Side-chain replacements in a minibinder against an NYN domain protein

The target was an NYN domain-containing protein from Thermaceae.

Target sequence: MDRLALFIDGSFVYNCAKRMGWNVDHRKVIEHFPSGFALFNAFYYAPITDWNDERQQKFLDALIFMGYSVRSREVRGEAPSFEAHIATDLLITAPRWDVALLASGAAQLVPAVEAVRTMGKEVHLLGIPELVDLDIRSATDRFIDLKEYRELLEREGGGRRVFPDVTQELANTENASAEASEETRTEEG

Starting binder sequence: MSLELALDIKELERLTEEREANPEKRSDYLSQEFDVARKIYDYLEAVEVPESQEKLKEKIKEVFKKAVEELAYKLQDYFLKDNN

Predicted structure:
């Protein structure tokens, strides 16, 4: 079974979402694209404006909860560039995977993409044509247009007040357990 | 399931109501909701239930998994707006 690694530039996907008019659900990304593969790892590159902000840390914790290995860097004026970190991770981890899914449009990644392809790896580029440099698109084995994946990847709005429904389901479960135990005791007796 | 689980679910509901009533404290309430939802999920992941209840446990666990993720996205939306 081929091994897959995901390399997700968070700012790039955010910008794709703004251009497309819909938000990507990162849980669906890590659930959908590894189908048919053995997932080696999924890297997410996230800018941080304040390391001490608990709320930003909880977003990073949620990405970890979804299965991502998070790489983060502090914003210093301008949004940070992750191209050097992505290139390093591609090269260092290449022996561990056969296919990389790369969500970035940066031409600065071309040398790293060419290097791993020379090592016999495939690189599939995920994005939208409007935000992807032609040089990186031409350097990869396949381009996957994110706009075609709306039904599979769109973040659903959370339902308000879903918790009352869960409370009722738990109460029903507890009642069913009590009834099952009572029935078992009756049959034995 | 435990009394602690039932109390945590009620606490999550309370925090959501407080967030809706207190828009200037939105991110603080979202943070507290995330903590409680994650605690509930971790309990459901670890708890053992009879085989007849496994499908229901997984359904409920999925509800709280989605709640954790949605709360995190709401927190991210706050910070990305400030960044962009």
């Amino acid at each position: 079974m081929d091994r897959l690694a995901l390399f997700i530039d968070g700012s790039f996907v955010y910008n794709c979402a703004k251009r497309m008019g819909w938000n990507v659900d990162h849980r669906k990304v890590i659930e959908h694209f590894p189908s048919g593969f053995a997932l080696f790892n999924a890297f997410y590159y996230a800018p941080i404006t304040d390391w001490n902000d608990e709320r930003q840390q909880k977003f990073l914790d949620a990405l970890i909860f979804m299965g991502y290995s998070v790489r983060s860097r502090e914003v210093r004026g301008e949004a940070p560039s992750f191209e050097a970190h992505i290139a390093t991770d591609l090269l260092i981890t290449a022996p561990r995977w056969d296919v990389a899914l790369l969500a970035s449009g940066a031409a600065q990644l071309v040398p790293a993409v060419e290097a791993v392809r020379t090592m016999g790896k495939e690189v599939h580029l995920l994005g939208i044509p409007e935000l992807v440099d032609l040089d990186i698109r031409s350097a990869t084995d396949r381009f996957i247009d994110l706009k075609e994946y709306r039904e599979l990847l769109e973040r659903e709005g959370g339902g308000r007040r879903v918790f009352p429904d869960v409370t009722q389901e738990l109460a029903n479960t507890e009642n069913a357990s009590a009834e099952a135990s009572e029935e078992t005791r009756t049959e034995e007796g | 399931m435990s009394l602690e689980l039932a109390l945590d679910i009620k606490e999550l509901e309370r925090l959501t109501e407080e967030r809706e009533a207190n828009p200037e404290k939105r991110s603080d309430y979202l943070s507290q909701e995330f903590d409680v939802a994650r605690k509930i999920y971790d309990y459901l992941e670890a708890v053992e239930v009879p085989e007849s209840q496994e499908k229901l446990k997984e359904k409920i666990k999925e509800v709280f998994k989605k709640a954790v993720e949605e709360l995190a996205y709401k927190l991210q939306d706050y910070f990305l707006k400030d960044n962009n």

All structures and binding changes described here came from a model's predictions for each variant, and none was measured.

The first variant changed binder Asp35 to Met, in the second helix, and in the prediction it looked like a step backward. The model could not place the binder reliably with either residue, so there were no contacts to compare. Trading a carboxylate for a greasy side chain may have removed a useful charge, and Asp35 stayed.

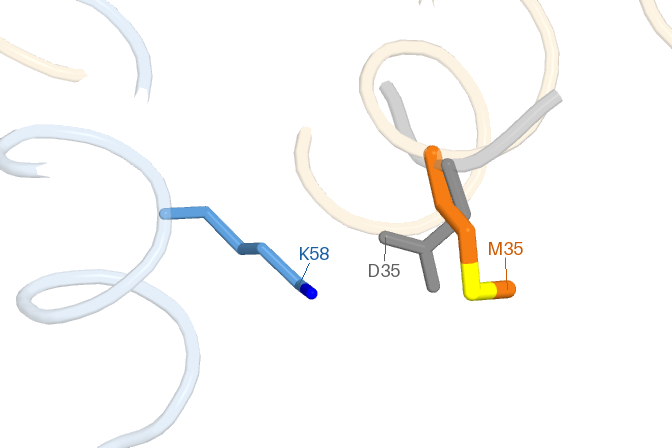
Binder Asp35 to Met is shown with target Lys58, with the old side chain in gray, the new one in orange and the target in blue. The close-ups each come from a single predicted structure, whose polar contacts are dashed; only those that persist from model to model count as bonds in the text.

Under Glu48 to Asp, in a binder loop, the predicted interface became neither stronger nor weaker. The starting design offered no dependable contacts for comparison, and Asp48 made no consistent contact with the target. Shortening a loop side chain while keeping its charge probably changed little, and the replacement was dropped.

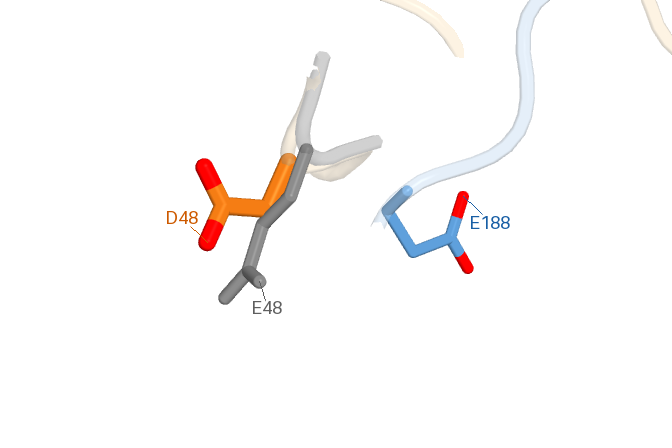
Binder Glu48 to Asp is shown with target Glu188, with the old binder laid onto the new pose.

By the model's reckoning, changing Leu75 to Lys in the binder's third helix gave a weaker binder than the starting design. Neither version settled into a trustworthy position, so contacts could not explain the loss. One possibility was that this site needed a hydrophobic side chain and tolerated a positive charge poorly. Leu75 was retained.

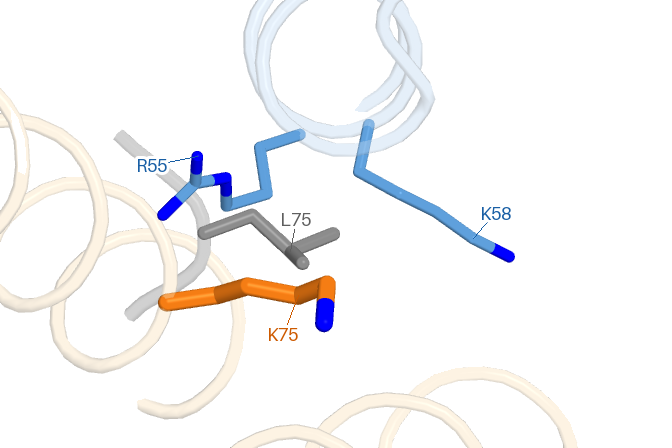
Binder Leu75 to Lys is shown with target Arg55 and Lys58.

With Asn83 to Gln in place, near the end of the binder's third helix, predicted binding stayed about level. The replacement kept the amide and lengthened the side chain by one carbon. The binder's placement remained uncertain, and the change was not kept.

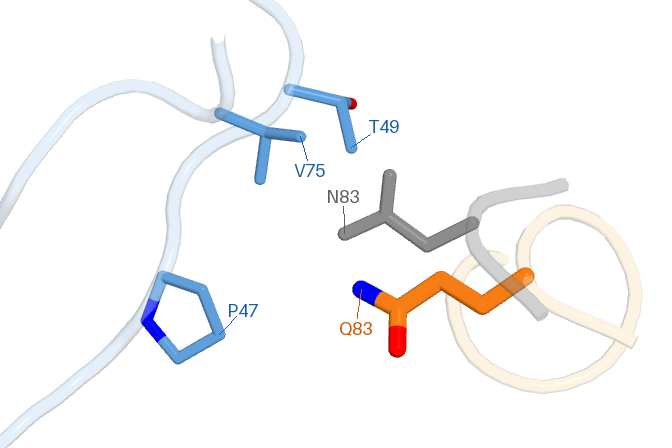
Binder Asn83 to Gln is shown with target Pro47, Thr49 and Val75.

When it came to Gln76 to Met, also in the binder's third helix, modelled binding stayed roughly where it was. Exchanging a polar amide for a hydrophobic side chain of similar length left the docking unresolved. The starting sequence remained the best design so far.

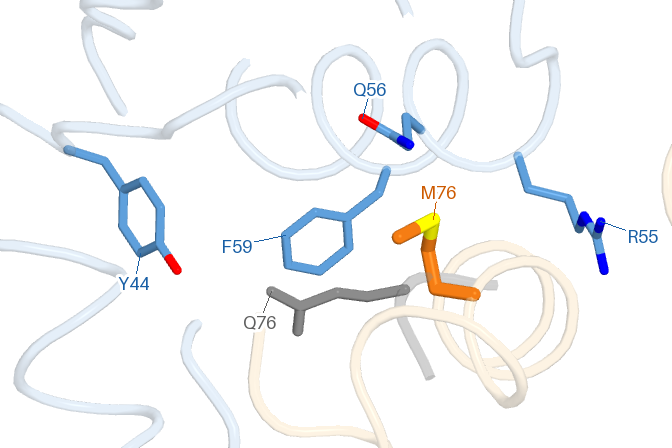
Binder Gln76 to Met is shown with target Tyr44, Arg55, Gln56 and Phe59.

The variant carrying Tyr78 to Glu, in the binder's third helix, looked like a large improvement in the prediction. With tyrosine the model had found no reliable arrangement, whereas with glutamate the binder took up a defined position. Yet Glu78 only grazed target Arg55, too little to explain so large a gain. A negative charge may have suited the neighborhood of that arginine, or the bulky ring may have hindered docking. This variant became the best design so far.

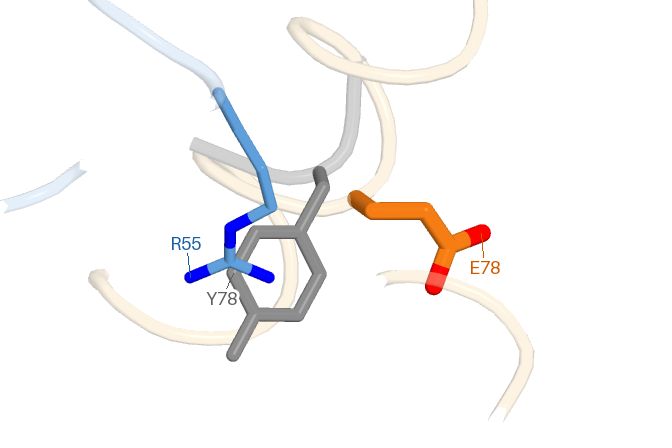
Binder Tyr78 to Glu is shown with target Arg55.

Under Phe64 to Ala, in the binder's third helix, the computed interface became stronger. Both the old ring and the new methyl group rested against target Phe163. With alanine, however, binder Ile60 also reached target Phe163 and Pro164, and binder Leu56 reached Pro164. The likely reading was that the smaller residue made room for this target loop to settle against the neighboring hydrophobic side chains. Ala64 was carried forward with Glu78.

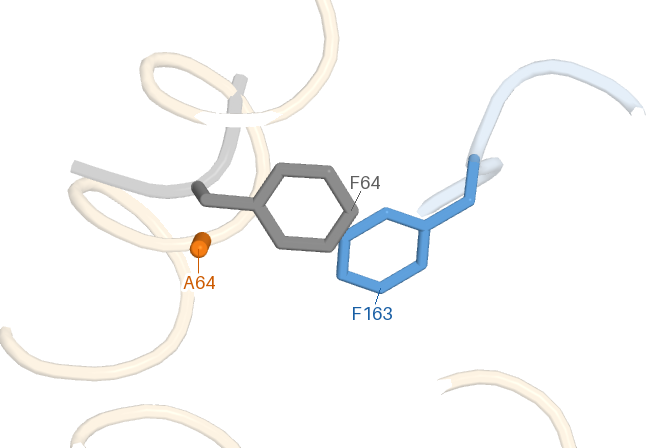
Binder Phe64 to Ala is shown with target Phe163.

As the model judged it, Thr16 to Ser in the binder's first helix gave about as good a binder as the best design so far. Threonine had lain against target Arg160, while serine only brushed target Arg161, and the salt bridge from binder Glu20 to Arg160 disappeared. Those contacts apparently mattered little, as is often true of salt bridges exposed to water. Thr16 stayed.

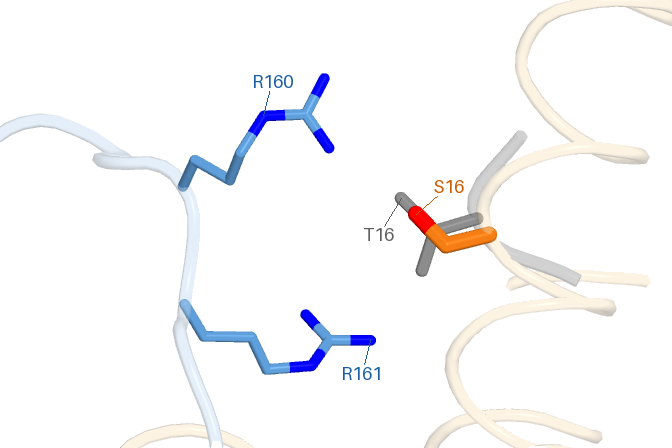
Binder Thr16 to Ser is shown with target Arg160 and Arg161.

With Gln53 to Tyr in the binder's third helix, expected binding held about level. Tyrosine kept glutamine's contacts with target Leu170 and Thr173 and added a hydrogen bond to target Glu174. Elsewhere, binder Lys59 formed a salt bridge with target Glu169, and binder Phe79 met target Thr49. The added contacts brought no clear benefit, perhaps because polar groups must give up water to pair with each other. The replacement was set aside.

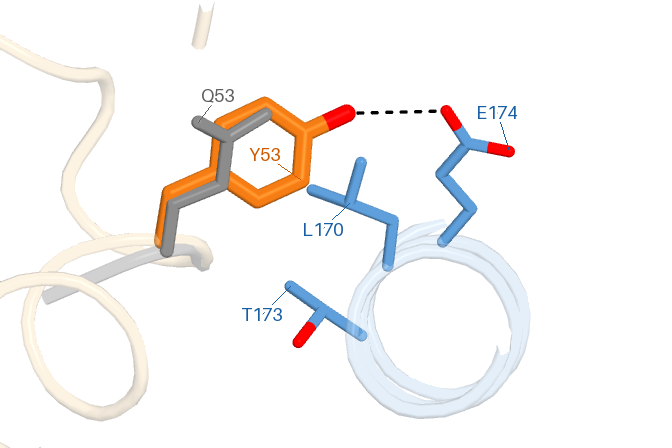
Binder Gln53 to Tyr is shown with target Leu170, Thr173 and Glu174.

As for binder Gln76 to Arg, predicted binding remained much as it was. Both side chains lay against target Phe59, but arginine brought a positive charge close to target Arg155. Binder Ala72 gained contact with target Phe59, and binder Phe79 with target Thr49. Against that, binder Tyr73 lost its hydrogen bond and packing with target Asp25, and binder Lys65 came near the similarly charged target Arg27. Gains and losses may have cancelled, and Gln76 was retained.

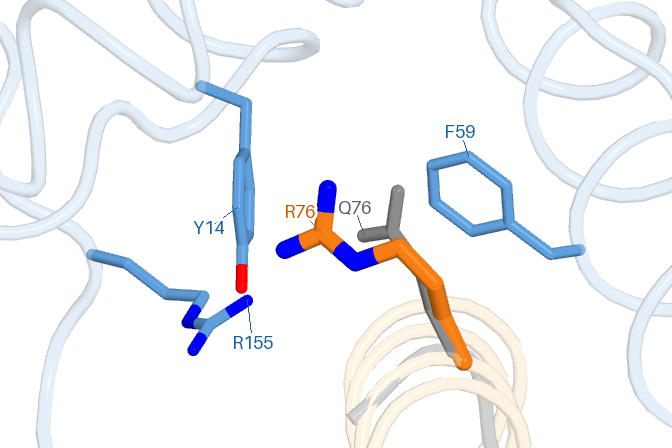
Binder Gln76 to Arg is shown with target Tyr14, Phe59 and Arg155.

The variant with Lys65 to Arg, in the binder's third helix, looked like an improvement in the model. Lysine had leaned on target Phe65, and arginine kept that contact while also lying against target Arg27. Binder Ile40 joined the packing around target Phe163. The gain came despite like charges close together, binder Arg65 with target Arg27 and binder Glu69 with target Asp25. Arginine's flat guanidinium group can stack on aromatic rings and even on other arginines, so better packing plausibly outweighed the repulsion. Arg65 joined Ala64 and Glu78 in the best design so far.

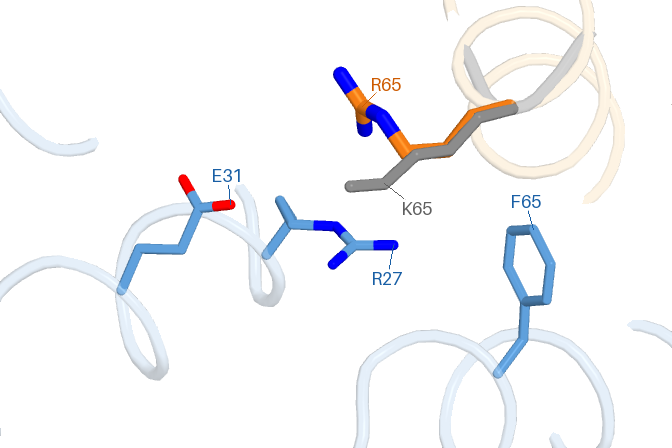
Binder Lys65 to Arg is shown with target Arg27, Glu31 and Phe65.

Under Met1 to Leu, at the binder's amino terminus, the modelled interface grew neither stronger nor weaker. Methionine had made only glancing contact with target Leu170, and leucine had no lasting partner on the target. This end of the chain seemed to contribute little, and Met1 stayed.

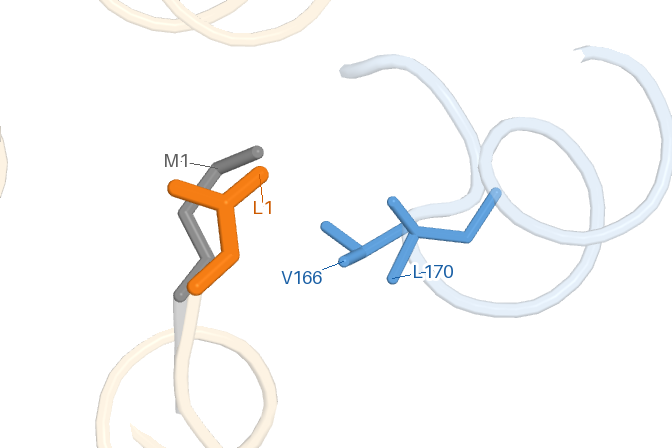
Binder Met1 to Leu is shown with target Val166 and Leu170.

By the model's estimate, binder Gln76 to Met, now made alongside the three retained replacements, bound about as well as the best design so far. Methionine preserved glutamine's contact with target Phe59 and added one with target Gln56. Since glutamine, arginine and methionine all fared alike here, a long side chain reaching Phe59 seemed sufficient, whatever its tip. Gln76 was kept.

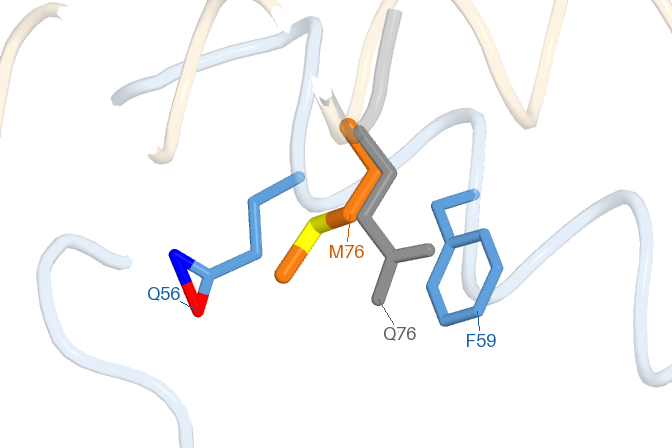
Binder Gln76 to Met is shown with target Gln56 and Phe59.

With Glu69 to Tyr in the binder's third helix, predicted binding fell. Tyrosine still touched target Arg27, Phe65 and Met66, but it could not make glutamate's salt bridge with Arg27. Binder Tyr73 also lost its packing against target His26. Neither the removal of a negative charge near target Asp25 nor a new contact between binder Ile60 and target Val166 made up the difference. The carboxylate was probably valuable for balancing Arg27, especially with binder Arg65 beside it, and Glu69 stayed.

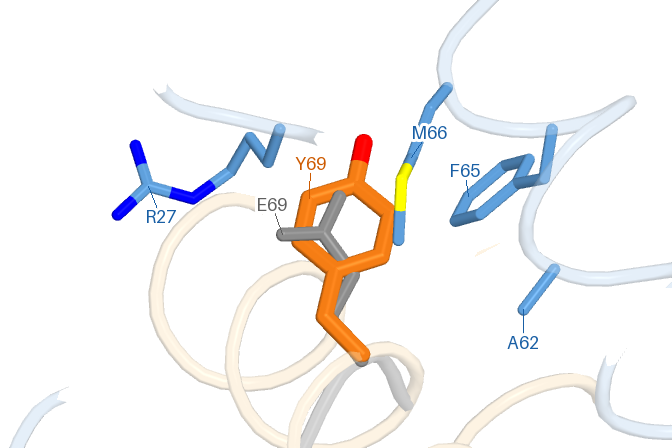
Binder Glu69 to Tyr is shown with target Arg27, Ala62, Phe65 and Met66.

When it came to binder Asn83 to Glu, computed binding stayed about where it was. Asparagine had skimmed target Arg55, whereas glutamate skimmed target Thr49 and formed no salt bridge. Binder Tyr73 lost contact with target Met66 at no evident cost. Together with the earlier glutamine variant, this suggested a tolerant position at the rim of the interface. The replacement was not kept.

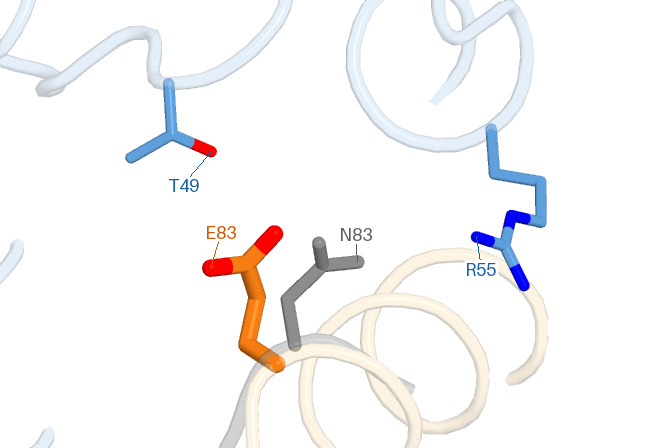
Binder Asn83 to Glu is shown with target Thr49 and Arg55.

The best design overall carried Phe64 to Ala, Lys65 to Arg and Tyr78 to Glu. It was predicted to bind far better than the starting design, and the model was confident of its interface.

Final binder sequence: MSLELALDIKELERLTEEREANPEKRSDYLSQEFDVARKIYDYLEAVEVPESQEKLKEKIKEVARKAVEELAYKLQDEFLKDNN

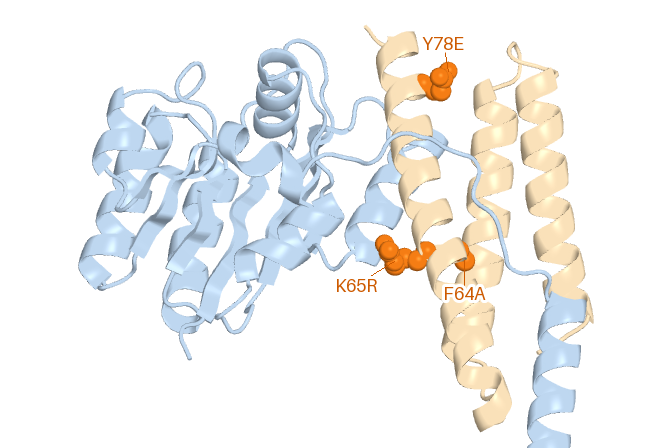
The whole final complex is shown with the target in pale blue, the binder in pale orange and the side chains that differ from the start as orange spheres.

Taken together, the predictions favored a binder that laid its third helix along the target and offered hydrophobic surfaces to the target's phenylalanines. Target Phe163 sat among binder Ile9, Leu12, Ile40, Ile60, Val63 and Ala64, with a small side chain preferred at position 64. Target Phe65 met binder Arg38, Tyr41, Arg65, Val68 and Glu69, with arginine preferred over lysine at binder position 65. Target Phe59 met binder Gln76 and Tyr73, the latter also hydrogen bonding to target Asp25 and the backbone of His26. Many of these positions were never varied, so their roles rested on the modelled structure alone.

The predictions also favored acidic binder residues facing the target's basic ones. Binder Glu69 paired with target Arg27, binder Asp35 with target Lys58, binder Glu70 with target Arg161, and binder Asp82 with target Arg55, near which binder Glu78 also lay. Binder Leu75 supplied a hydrophobic surface against target Arg55 and Lys58. The replacements tried at binder positions 1, 16, 48, 53, 76 and 83 made little difference. The choices to avoid in the binder, by these predictions, were a bulky ring at position 64, tyrosine in place of glutamate at 69 or 78, methionine in place of aspartate at 35, and lysine in place of leucine at 75.